# Nanobody mutations against a phage tail assembly protein

Target, phage tail assembly protein: MALLNKDAILKADDMVFEDIPVPEWGGDIRLKTMTGTQRDAFEDKSMDQRGKDPKMNLTNFRARLLALCIVNEDGRRVFSDGEITLLGQKSANVLERLFNKAREMNGMDDKDVEELTKGFSDVPKEVSTSD

Starting nanobody (both chains are numbered sequentially): QVQLQESGGGLVQAGGSLRLSCAASGSTISSYFAGWYRQAPGKQRELVAVIGSFSAIYADSVKGRFTISRDNAKNTVYLQMDSLRPEDTAVYYCNAIGMYNPDANYWGQGTQVTVSS

Every structure and binding outcome here comes from prediction, and none is measured.

## p.Tyr32Phe + p.Tyr100Gln + p.Asp103Ser

The binder's Tyr32, in CDR1, grazes target Asp110. In CDR3, Tyr100 hydrogen-bonds to target Arg39, Glu43 and Arg103 and lies against Phe42 and Met108, while Asp103 forms a salt bridge with target Arg62. How is this mutant predicted to fare against the starting design, our incumbent?

Result: Far worse, so the incumbent stays. The pose shifts, Phe32 makes no steady contact and Gln100 loses both target arginines. Ser103 cannot form the salt bridge. Either CDR3 loss could explain the drop.

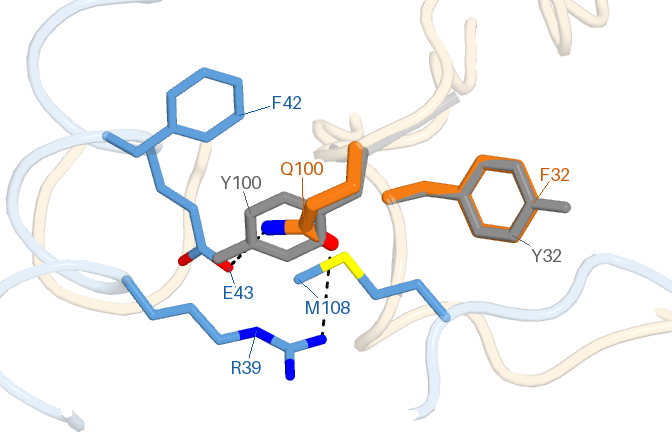
p.Tyr100Gln and p.Tyr32Phe near target Arg39, Phe42, Glu43 and Met108, with the old binder laid onto the new pose; old side chains are gray, new ones orange and target residues blue. Throughout, dashed lines are the polar contacts of just the one model drawn; some don't hold up in repeat predictions, and the text doesn't count them.

## p.Thr28Ser + p.Phe54Arg + p.Ser55Lys

Thr28 in CDR1 has no steady partner. In CDR2, Phe54 rests on target Asp40 and Asp44, and Ser55 hydrogen-bonds to Asp44. What do these mutations do to predicted affinity?

Result: They raise it, making this the incumbent. Arg54 forms salt bridges with both aspartates, Lys55 lies along target Asp44 and Met47, and Ser28 stays free. Positive charge probably suits this acidic helix better than a phenyl ring does.

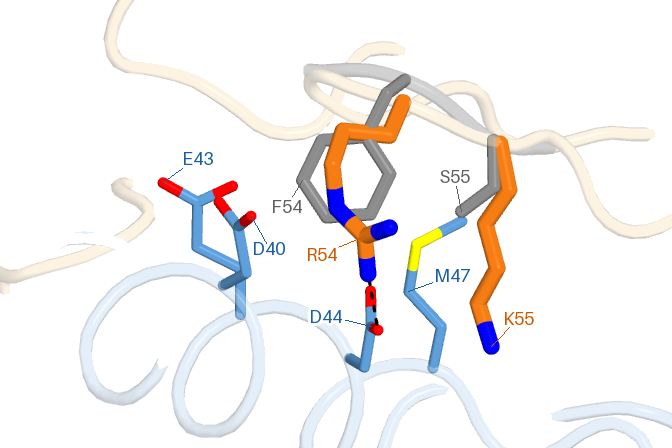
p.Phe54Arg and p.Ser55Lys beside target Asp40, Glu43, Asp44 and Met47.

## p.Ser28Arg + p.Arg54Phe + p.Met99Phe

Ser28 is free, Arg54 pairs with target Asp40 and Asp44, and CDR3's Met99 leans on target Glu43. Going by predicted binding, keep or toss?

Result: Toss; it is far worse. Arg28 only brushes target Asp112, and Phe99 preserves the Glu43 contact. Phe54 still touches the aspartates but cannot complement their charge, the likeliest cost.

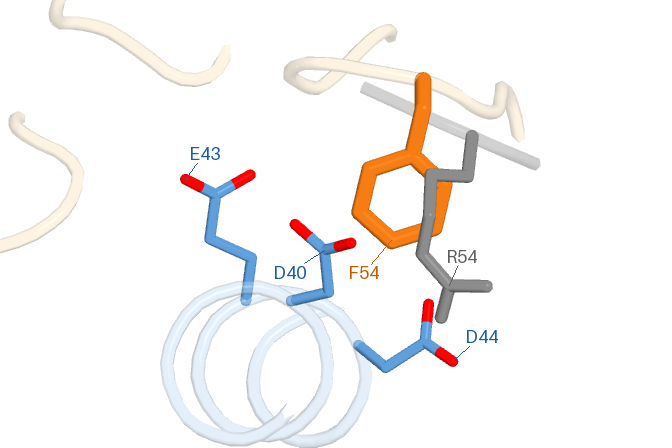
p.Arg54Phe beside target Asp40, Glu43 and Asp44.

## p.Tyr58Phe + p.Gly98Tyr + p.Tyr100Arg

CDR2's Tyr58 makes a backbone hydrogen bond with target Gln49. In CDR3, Gly98 skims target Phe61, and Tyr100 nestles among target Arg39, Phe42, Glu43 and Met108. Is this mutant expected to bind more tightly or more loosely than the incumbent?

Result: Much more loosely, so it is dropped. Phe58 keeps the backbone bond, and Tyr98 finds no partner in the shifted pose. Arg100 reaches target Asp112 but leaves Phe42 and Glu43 and sits near the positive Arg39. A new salt bridge apparently cannot repay the lost aromatic fit.

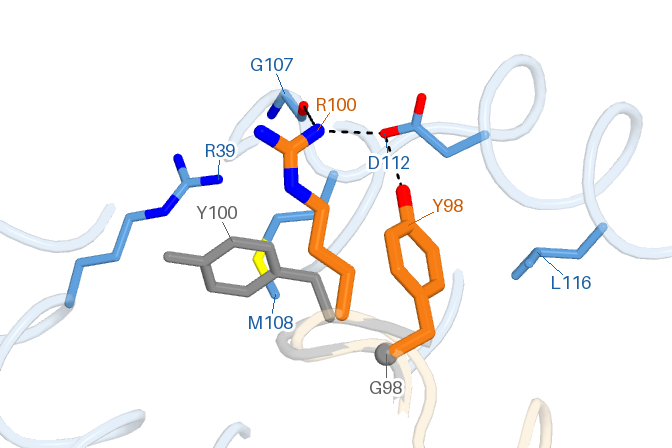
p.Tyr100Arg and p.Gly98Tyr with target Arg39, Gly107, Met108 and Asp112, the old binder laid onto the new pose.

## p.Ser27Thr + p.Tyr32Arg + p.Ile97Val

In CDR1, Ser27 brushes target Asp110, Asp112 and Val113, and Tyr32 now hydrogen-bonds to Asp110. CDR3's Ile97 touches target Leu58. Do the mutations favour or disfavour predicted binding?

Result: They disfavour it, and the incumbent holds. Thr27 meets target Asp112 and Arg32 forms a salt bridge with Asp110, but the shorter Val97 loses Leu58. That hydrophobic contact may be worth more than an exposed charge pair.

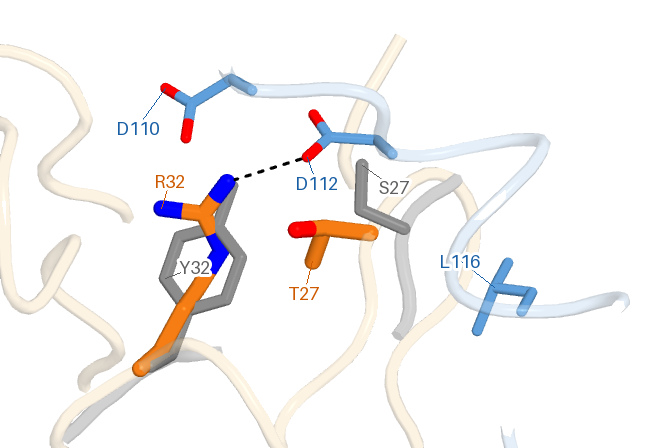
p.Ser27Thr and p.Tyr32Arg with target Asp110, Asp112 and Leu116, the old binder laid onto the new pose.

## p.Ser27Leu + p.Lys55Arg + p.Tyr100Trp

Ser27 makes only glancing contacts, Lys55 lies along target Asp44 and Met47, and Tyr100 combines ring contacts with a hydrogen bond to target Glu43. How does this mutant compare with the incumbent in the prediction?

Result: About equally, so nothing is carried forward. Leu27 has no steady partner. Trp100 gives up Glu43 but retains target Arg39, Phe42, Met108 and Arg103, while Arg55 adds backbone hydrogen bonds and a salt bridge with target Asp44. Gains and losses may cancel.

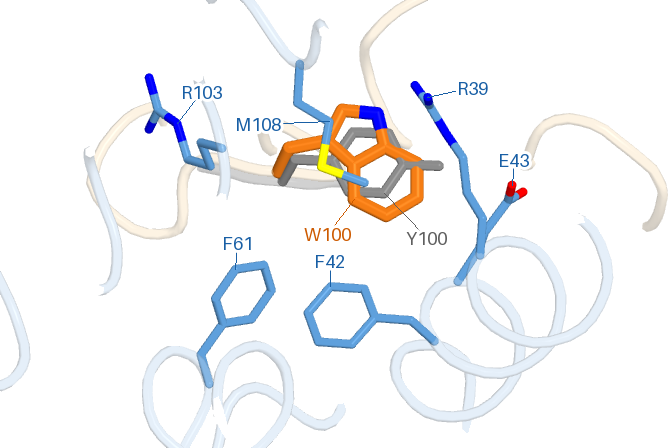
p.Tyr100Trp among target Arg39, Phe42, Glu43, Phe61, Arg103 and Met108.

## p.Phe33Gly + p.Ala56Ile + p.Ala59Ile

CDR1's Phe33 sits against target Glu43, Ser46, Met47 and Met56. In CDR2, Ala56 grazes target Met47 and Gln49, and Ala59 grazes Pro54. What happens to predicted affinity?

Result: It falls steeply, and the mutant is discarded. No reliable pose emerges, so new contacts cannot be read. Removing the ring plausibly hollows out the interface, though the bulkier isoleucines may contribute.

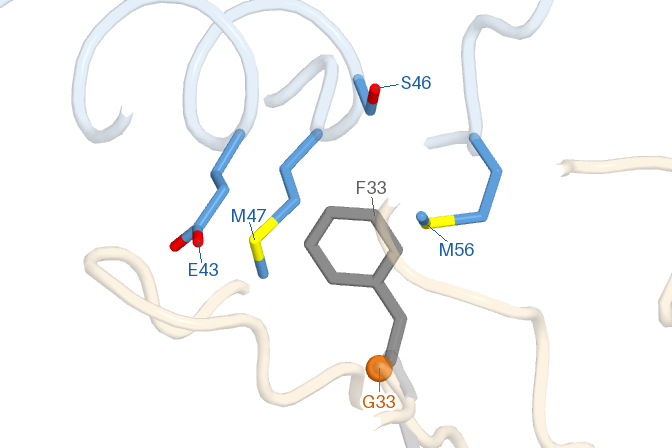
p.Phe33Gly with target Glu43, Ser46, Met47 and Met56, the mutant laid onto the incumbent's pose.

## p.Ser28Thr + p.Lys55Ser + p.Ile57Leu

Ser28 has no partner, Lys55 touches target Asp44 and Met47, and CDR2's Ile57 touches Met47 and Gln49. On computed binding, is this one to keep or toss?

Result: Toss; it is worse. Thr28 stays free, and Leu57 keeps its neighbours and adds target Pro54. Ser55 hardly reaches Asp44 or Met47, suggesting that lysine's length and charge are useful here.

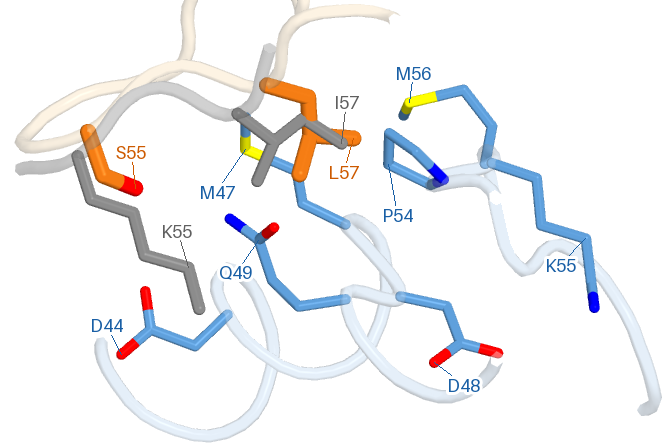
p.Ile57Leu and p.Lys55Ser near target Asp44, Met47, Gln49 and Pro54.

## p.Ser31Arg + p.Ala34Met + p.Ser53Arg

In CDR1, Ser31 skims target Asp110 and Ala34 has no steady contact. CDR2's Ser53 hydrogen-bonds to target Glu43. Is the modelled binding tighter or looser than the incumbent's?

Result: Tighter, and this becomes the incumbent. In a shifted pose, Arg53 forms a salt bridge with Glu43, and Arg31 hydrogen-bonds to the backbone of target Gly107 and Asp109. Met34 stays out of contact. These gains seem to outweigh both arginines' nearness to target Arg39 and the loss of the binder's Tyr32 hydrogen bond.

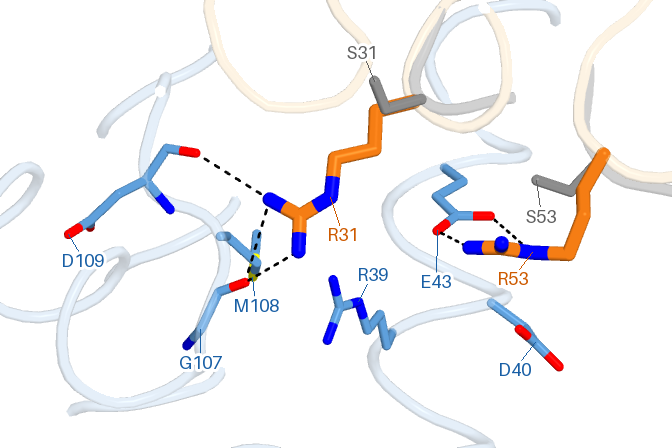
p.Ser31Arg and p.Ser53Arg with target Arg39, Glu43, Gly107 and Asp109, the old binder laid onto the new pose.

## p.Tyr100Phe + p.Asp103Ser + p.Tyr106Trp

In CDR3, Tyr100 hydrogen-bonds to target Arg39, Glu43 and Arg103, Asp103 pairs with target Arg62, and Tyr106 is free. Is binding predicted to benefit or suffer?

Result: It suffers greatly, and the incumbent stays. The pose moves, and Phe100 keeps the ring contacts without the hydrogen bonds. Neither Ser103 nor Trp106 engages the target. Lost polar contacts probably matter, but their shares cannot be separated.

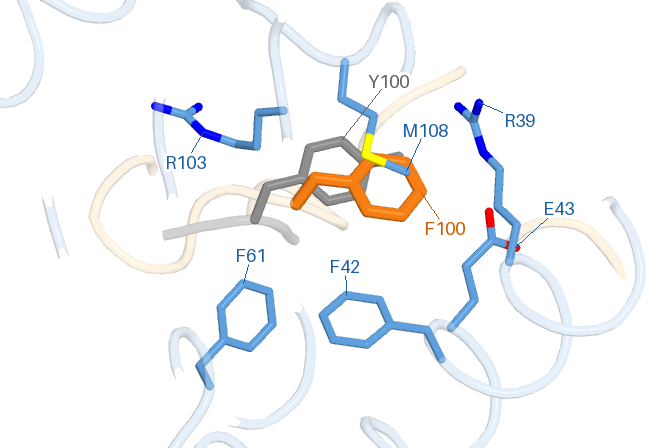
p.Tyr100Phe among target Arg39, Phe42, Glu43, Phe61, Arg103 and Met108.

## p.Ser28Met + p.Pro102Trp + p.Asn105Thr

Ser28 brushes target Val113 and Glu115. In CDR3, Pro102 rests on target Phe61 and Phe99, and Asn105 is free. How is this mutant expected to fare?

Result: Far worse, so it is set aside. Met28 reaches target Thr117, and Thr105 stays free. Trp102 touches target Ser46, Asn57, Leu58 and Phe61 but loses Phe99, and the pose shifts. Proline's compact, rigid ring may fit this patch better despite having fewer neighbours.

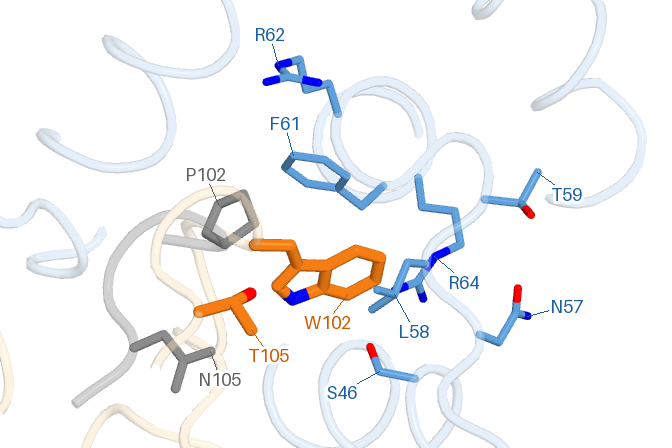
p.Pro102Trp and p.Asn105Thr near target Ser46, Asn57, Leu58 and Phe61.

## p.Ala56Thr + p.Tyr58Lys + p.Met99Phe

Ala56 has no steady contact here, Tyr58 grazes target Pro54, and Met99 skims target Phe42, Glu43 and Phe61. What do these mutations do to computed affinity?

Result: They raise it, giving a new incumbent. Thr56 brushes target Gln49, Lys58 makes a backbone hydrogen bond with it, and the binder's Phe99 settles on Glu43. As the pose shifts, the binder's Lys55 gains bonds to the target backbone, while Arg54 loses its salt bridge with target Asp40. Better overall seating may explain the gain. Since p.Met99Phe also appears in an earlier losing mutant, it cannot simply take the credit.

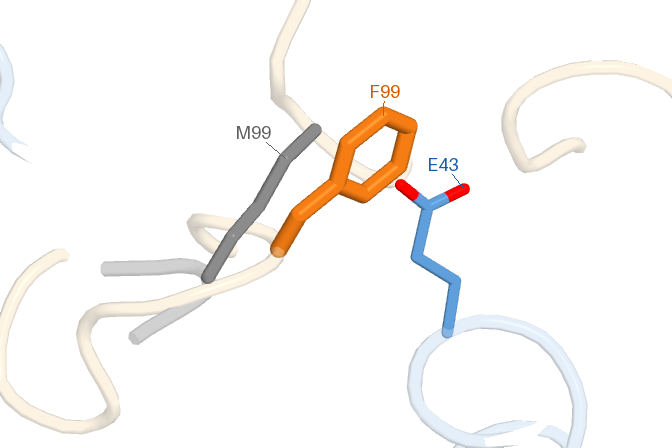
p.Met99Phe beside target Glu43.

## p.Phe33Lys + p.Lys55Arg + p.Phe99His

The binder's Phe33 touches target Glu43, Ser46, Met47 and Met56, its Lys55 bonds to the backbone of target Asp44 and Met47, and its Phe99 leans on Glu43. Keep or toss, by predicted binding?

Result: Toss; it is far worse, with no dependable pose. Arg55 has already appeared in a neutral mutant, so suspicion falls on the other mutations, especially a charged Lys33 among the target's methionines.

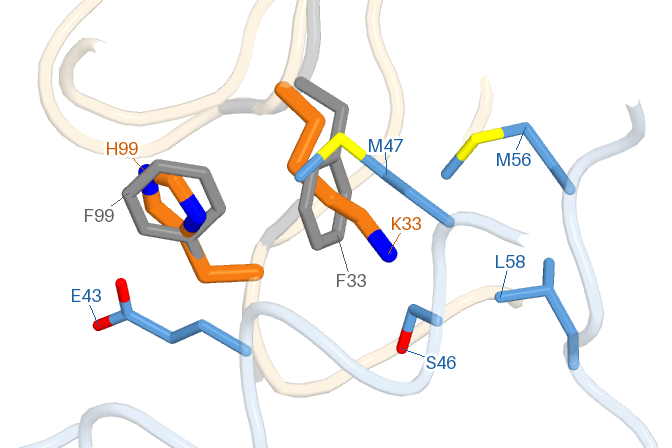
p.Phe33Lys and p.Phe99His with target Glu43, Ser46, Met47 and Met56, the mutant laid onto the incumbent's pose.

## p.Arg53Lys + p.Asn101Gly + p.Asp103Ser

Arg53 pairs with target Glu43. In CDR3, Asn101 grazes target Phe61 and Arg103, and Asp103 pairs with target Arg62. Does the prediction show tighter or looser binding?

Result: Much looser, so the incumbent remains. Lys53 preserves its salt bridge and Gly101 still skims Phe61, but Ser103 loses Arg62. That lost pairing is a recurring suspect, and glycine may also slacken the loop.

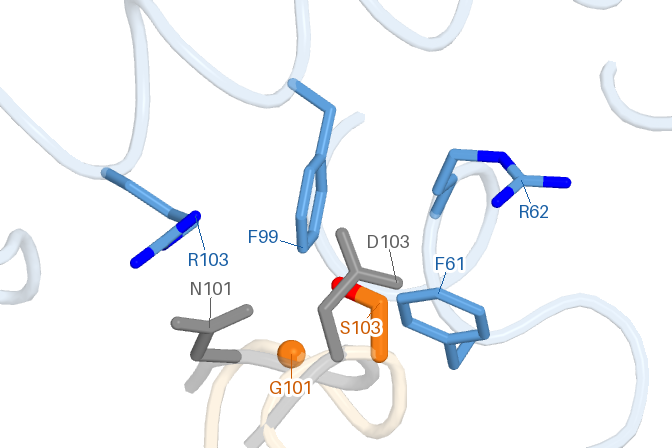
p.Asn101Gly and p.Asp103Ser near target Phe61, Arg62, Phe99 and Arg103.

## p.Gly26Gln + p.Tyr100Phe + p.Asn101Glu

CDR1's Gly26 brushes target Val113, Leu116 and Thr117. Tyr100 hydrogen-bonds to target Arg39 and Glu43, and Asn101 lightly touches target Phe61 and Arg103. Do the mutations favour predicted binding or disfavour it?

Result: They strongly disfavour it and are dropped. Gln26 has no partner, and Glu101 pairs with target Arg103 but approaches the negative Asp110. Phe100 loses the side-chain hydrogen bonds, a plausible cost, though the earlier neutral Trp100 mutant manages without them.

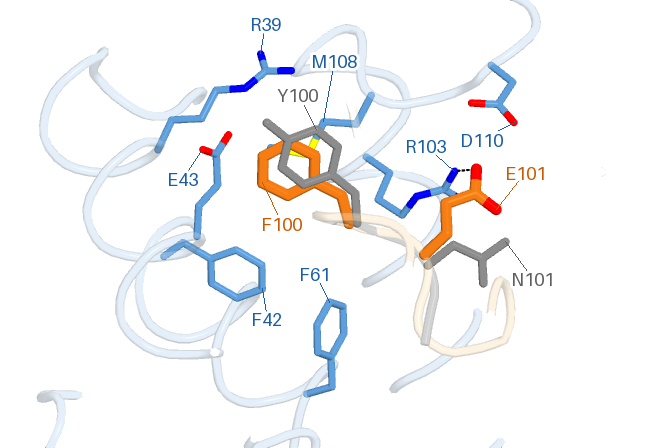
p.Tyr100Phe and p.Asn101Glu with target Arg39, Glu43, Arg103 and Asp110.

## p.Phe33Trp + p.Gly52Leu + p.Pro102Leu

Phe33 lies against target Glu43, Ser46, Met47 and Met56, CDR2's Gly52 skims Met47, and Pro102 rests on target Phe61 and Phe99. How does this mutant fare in the model?

Result: Far worse, and the incumbent stands. With no trustworthy pose, contacts offer no explanation. Each replacement is larger, so crowding is a reasonable guess.

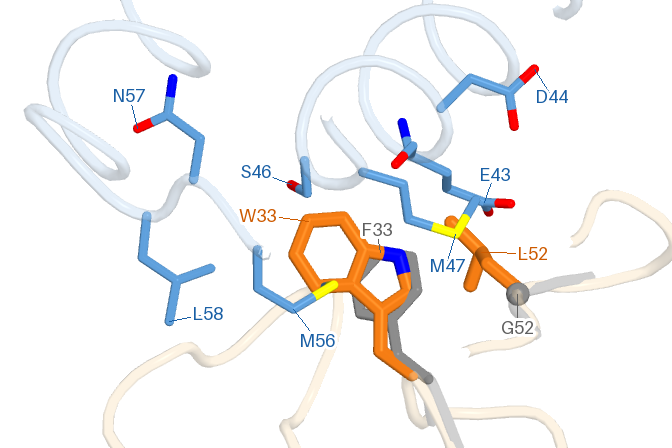
p.Phe33Trp and p.Gly52Leu with target Glu43, Ser46, Met47 and Met56, the mutant laid onto the incumbent's pose.

## p.Ser28Asn + p.Phe33Ile + p.Ala59Ile

Ser28 grazes target Val113, Phe33 spans target Glu43, Ser46, Met47 and Met56, and Ala59 grazes target Pro54. What becomes of predicted affinity?

Result: It drops sharply, so the mutant is rejected. Asn28 and Ile59 make no steady contact. In a shifted pose, Ile33 gains target Arg50 but loses Glu43 and Met56, and the binder's framework Leu47 leaves the target. Hydrophobicity alone seems insufficient at position 33.

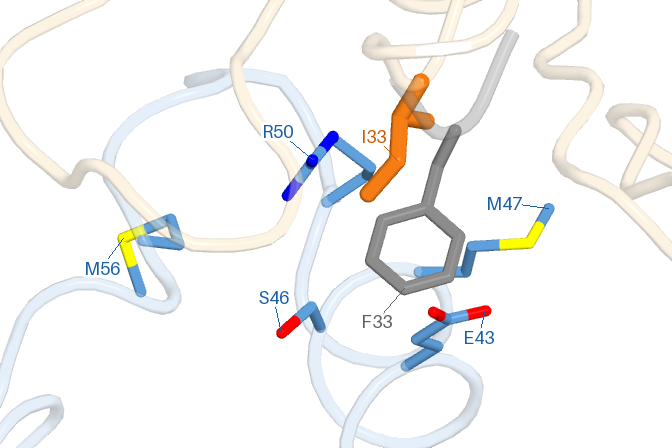
p.Phe33Ile with target Glu43, Ser46, Met47, Arg50 and Met56.

## p.Lys58Tyr + p.Ile97Asn + p.Phe99Ile

The binder's Lys58 makes a backbone bond with target Gln49, its Ile97 touches target Met56 and Leu58, and its Phe99 leans on Glu43. Would you keep or toss this on predicted binding?

Result: Toss; it is far worse. The pose shifts, Tyr58 loses Gln49, and Asn97 and Ile99 hydrogen-bond to target Arg50. Both Asn97 and the binder's Phe33 lose target Met56, so a disrupted hydrophobic cluster is the likely cost.

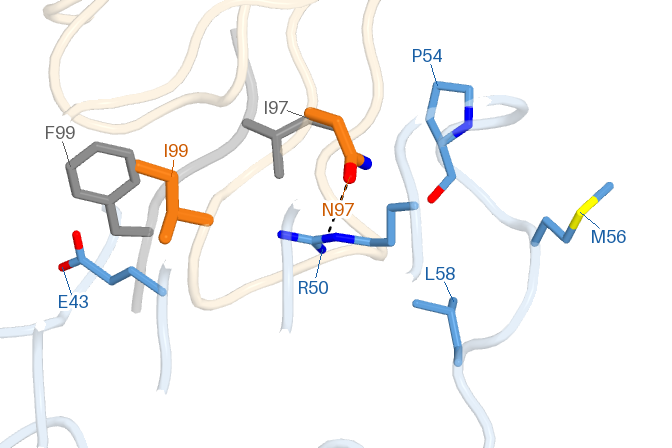
p.Phe99Ile and p.Ile97Asn with target Glu43, Arg50, Pro54, Met56 and Leu58.

## What the predictions favour against this target

The best design carries p.Thr28Ser + p.Ser31Arg + p.Ala34Met + p.Ser53Arg + p.Phe54Arg + p.Ser55Lys + p.Ala56Thr + p.Tyr58Lys + p.Met99Phe. It is predicted to bind far better than the start, with a confidently modelled interface.

Final sequence: QVQLQESGGGLVQAGGSLRLSCAASGSSISRYFMGWYRQAPGKQRELVAVIGRRKTIKADSVKGRFTISRDNAKNTVYLQMDSLRPEDTAVYYCNAIGFYNPDANYWGQGTQVTVSS

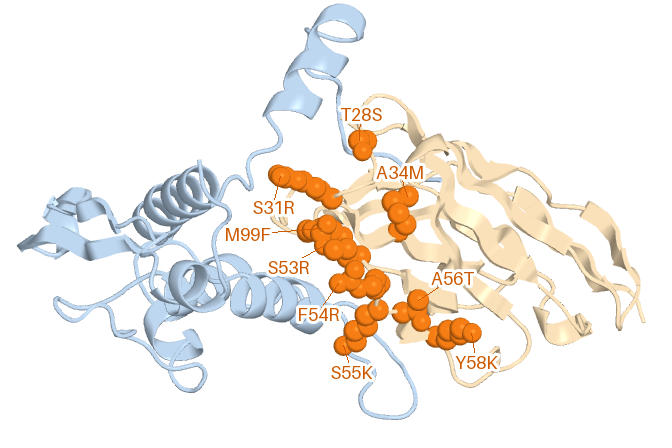
The final complex, with the target pale blue, the binder pale orange and side chains that differ from the start as orange spheres.

Because mutations arrive in groups, each position's role is an inference. The predictions favour a hydrophobic centre, with the binder's Phe33, Leu47, Val50, Ile57 and Ile97 covering the target surface around Met47, Pro54, Met56 and Leu58. CDR3 appears to need a polar aromatic at 100, preferably tyrosine, against target Arg39, Phe42, Glu43 and Met108. It also seems to need a compact Pro102 on target Phe61 and Phe99, and an acidic Asp103 facing target Arg62.

Around that centre, the predictions favour long, positive binder side chains: Arg53 for target Glu43, Lys55 along target Asp44 and Met47, and Arg31 reaching the backbone of target Gly107 and Asp109. Arg54 arrives with an early gain, although its salt bridges do not persist in the final model.

The predictions argue against replacing the binder's Phe33, shortening Ile97 or making it polar, enlarging Pro102, neutralising Asp103, or putting glutamine, arginine or phenylalanine at 100. New contacts at the rim seem unable to pay for damage at these positions.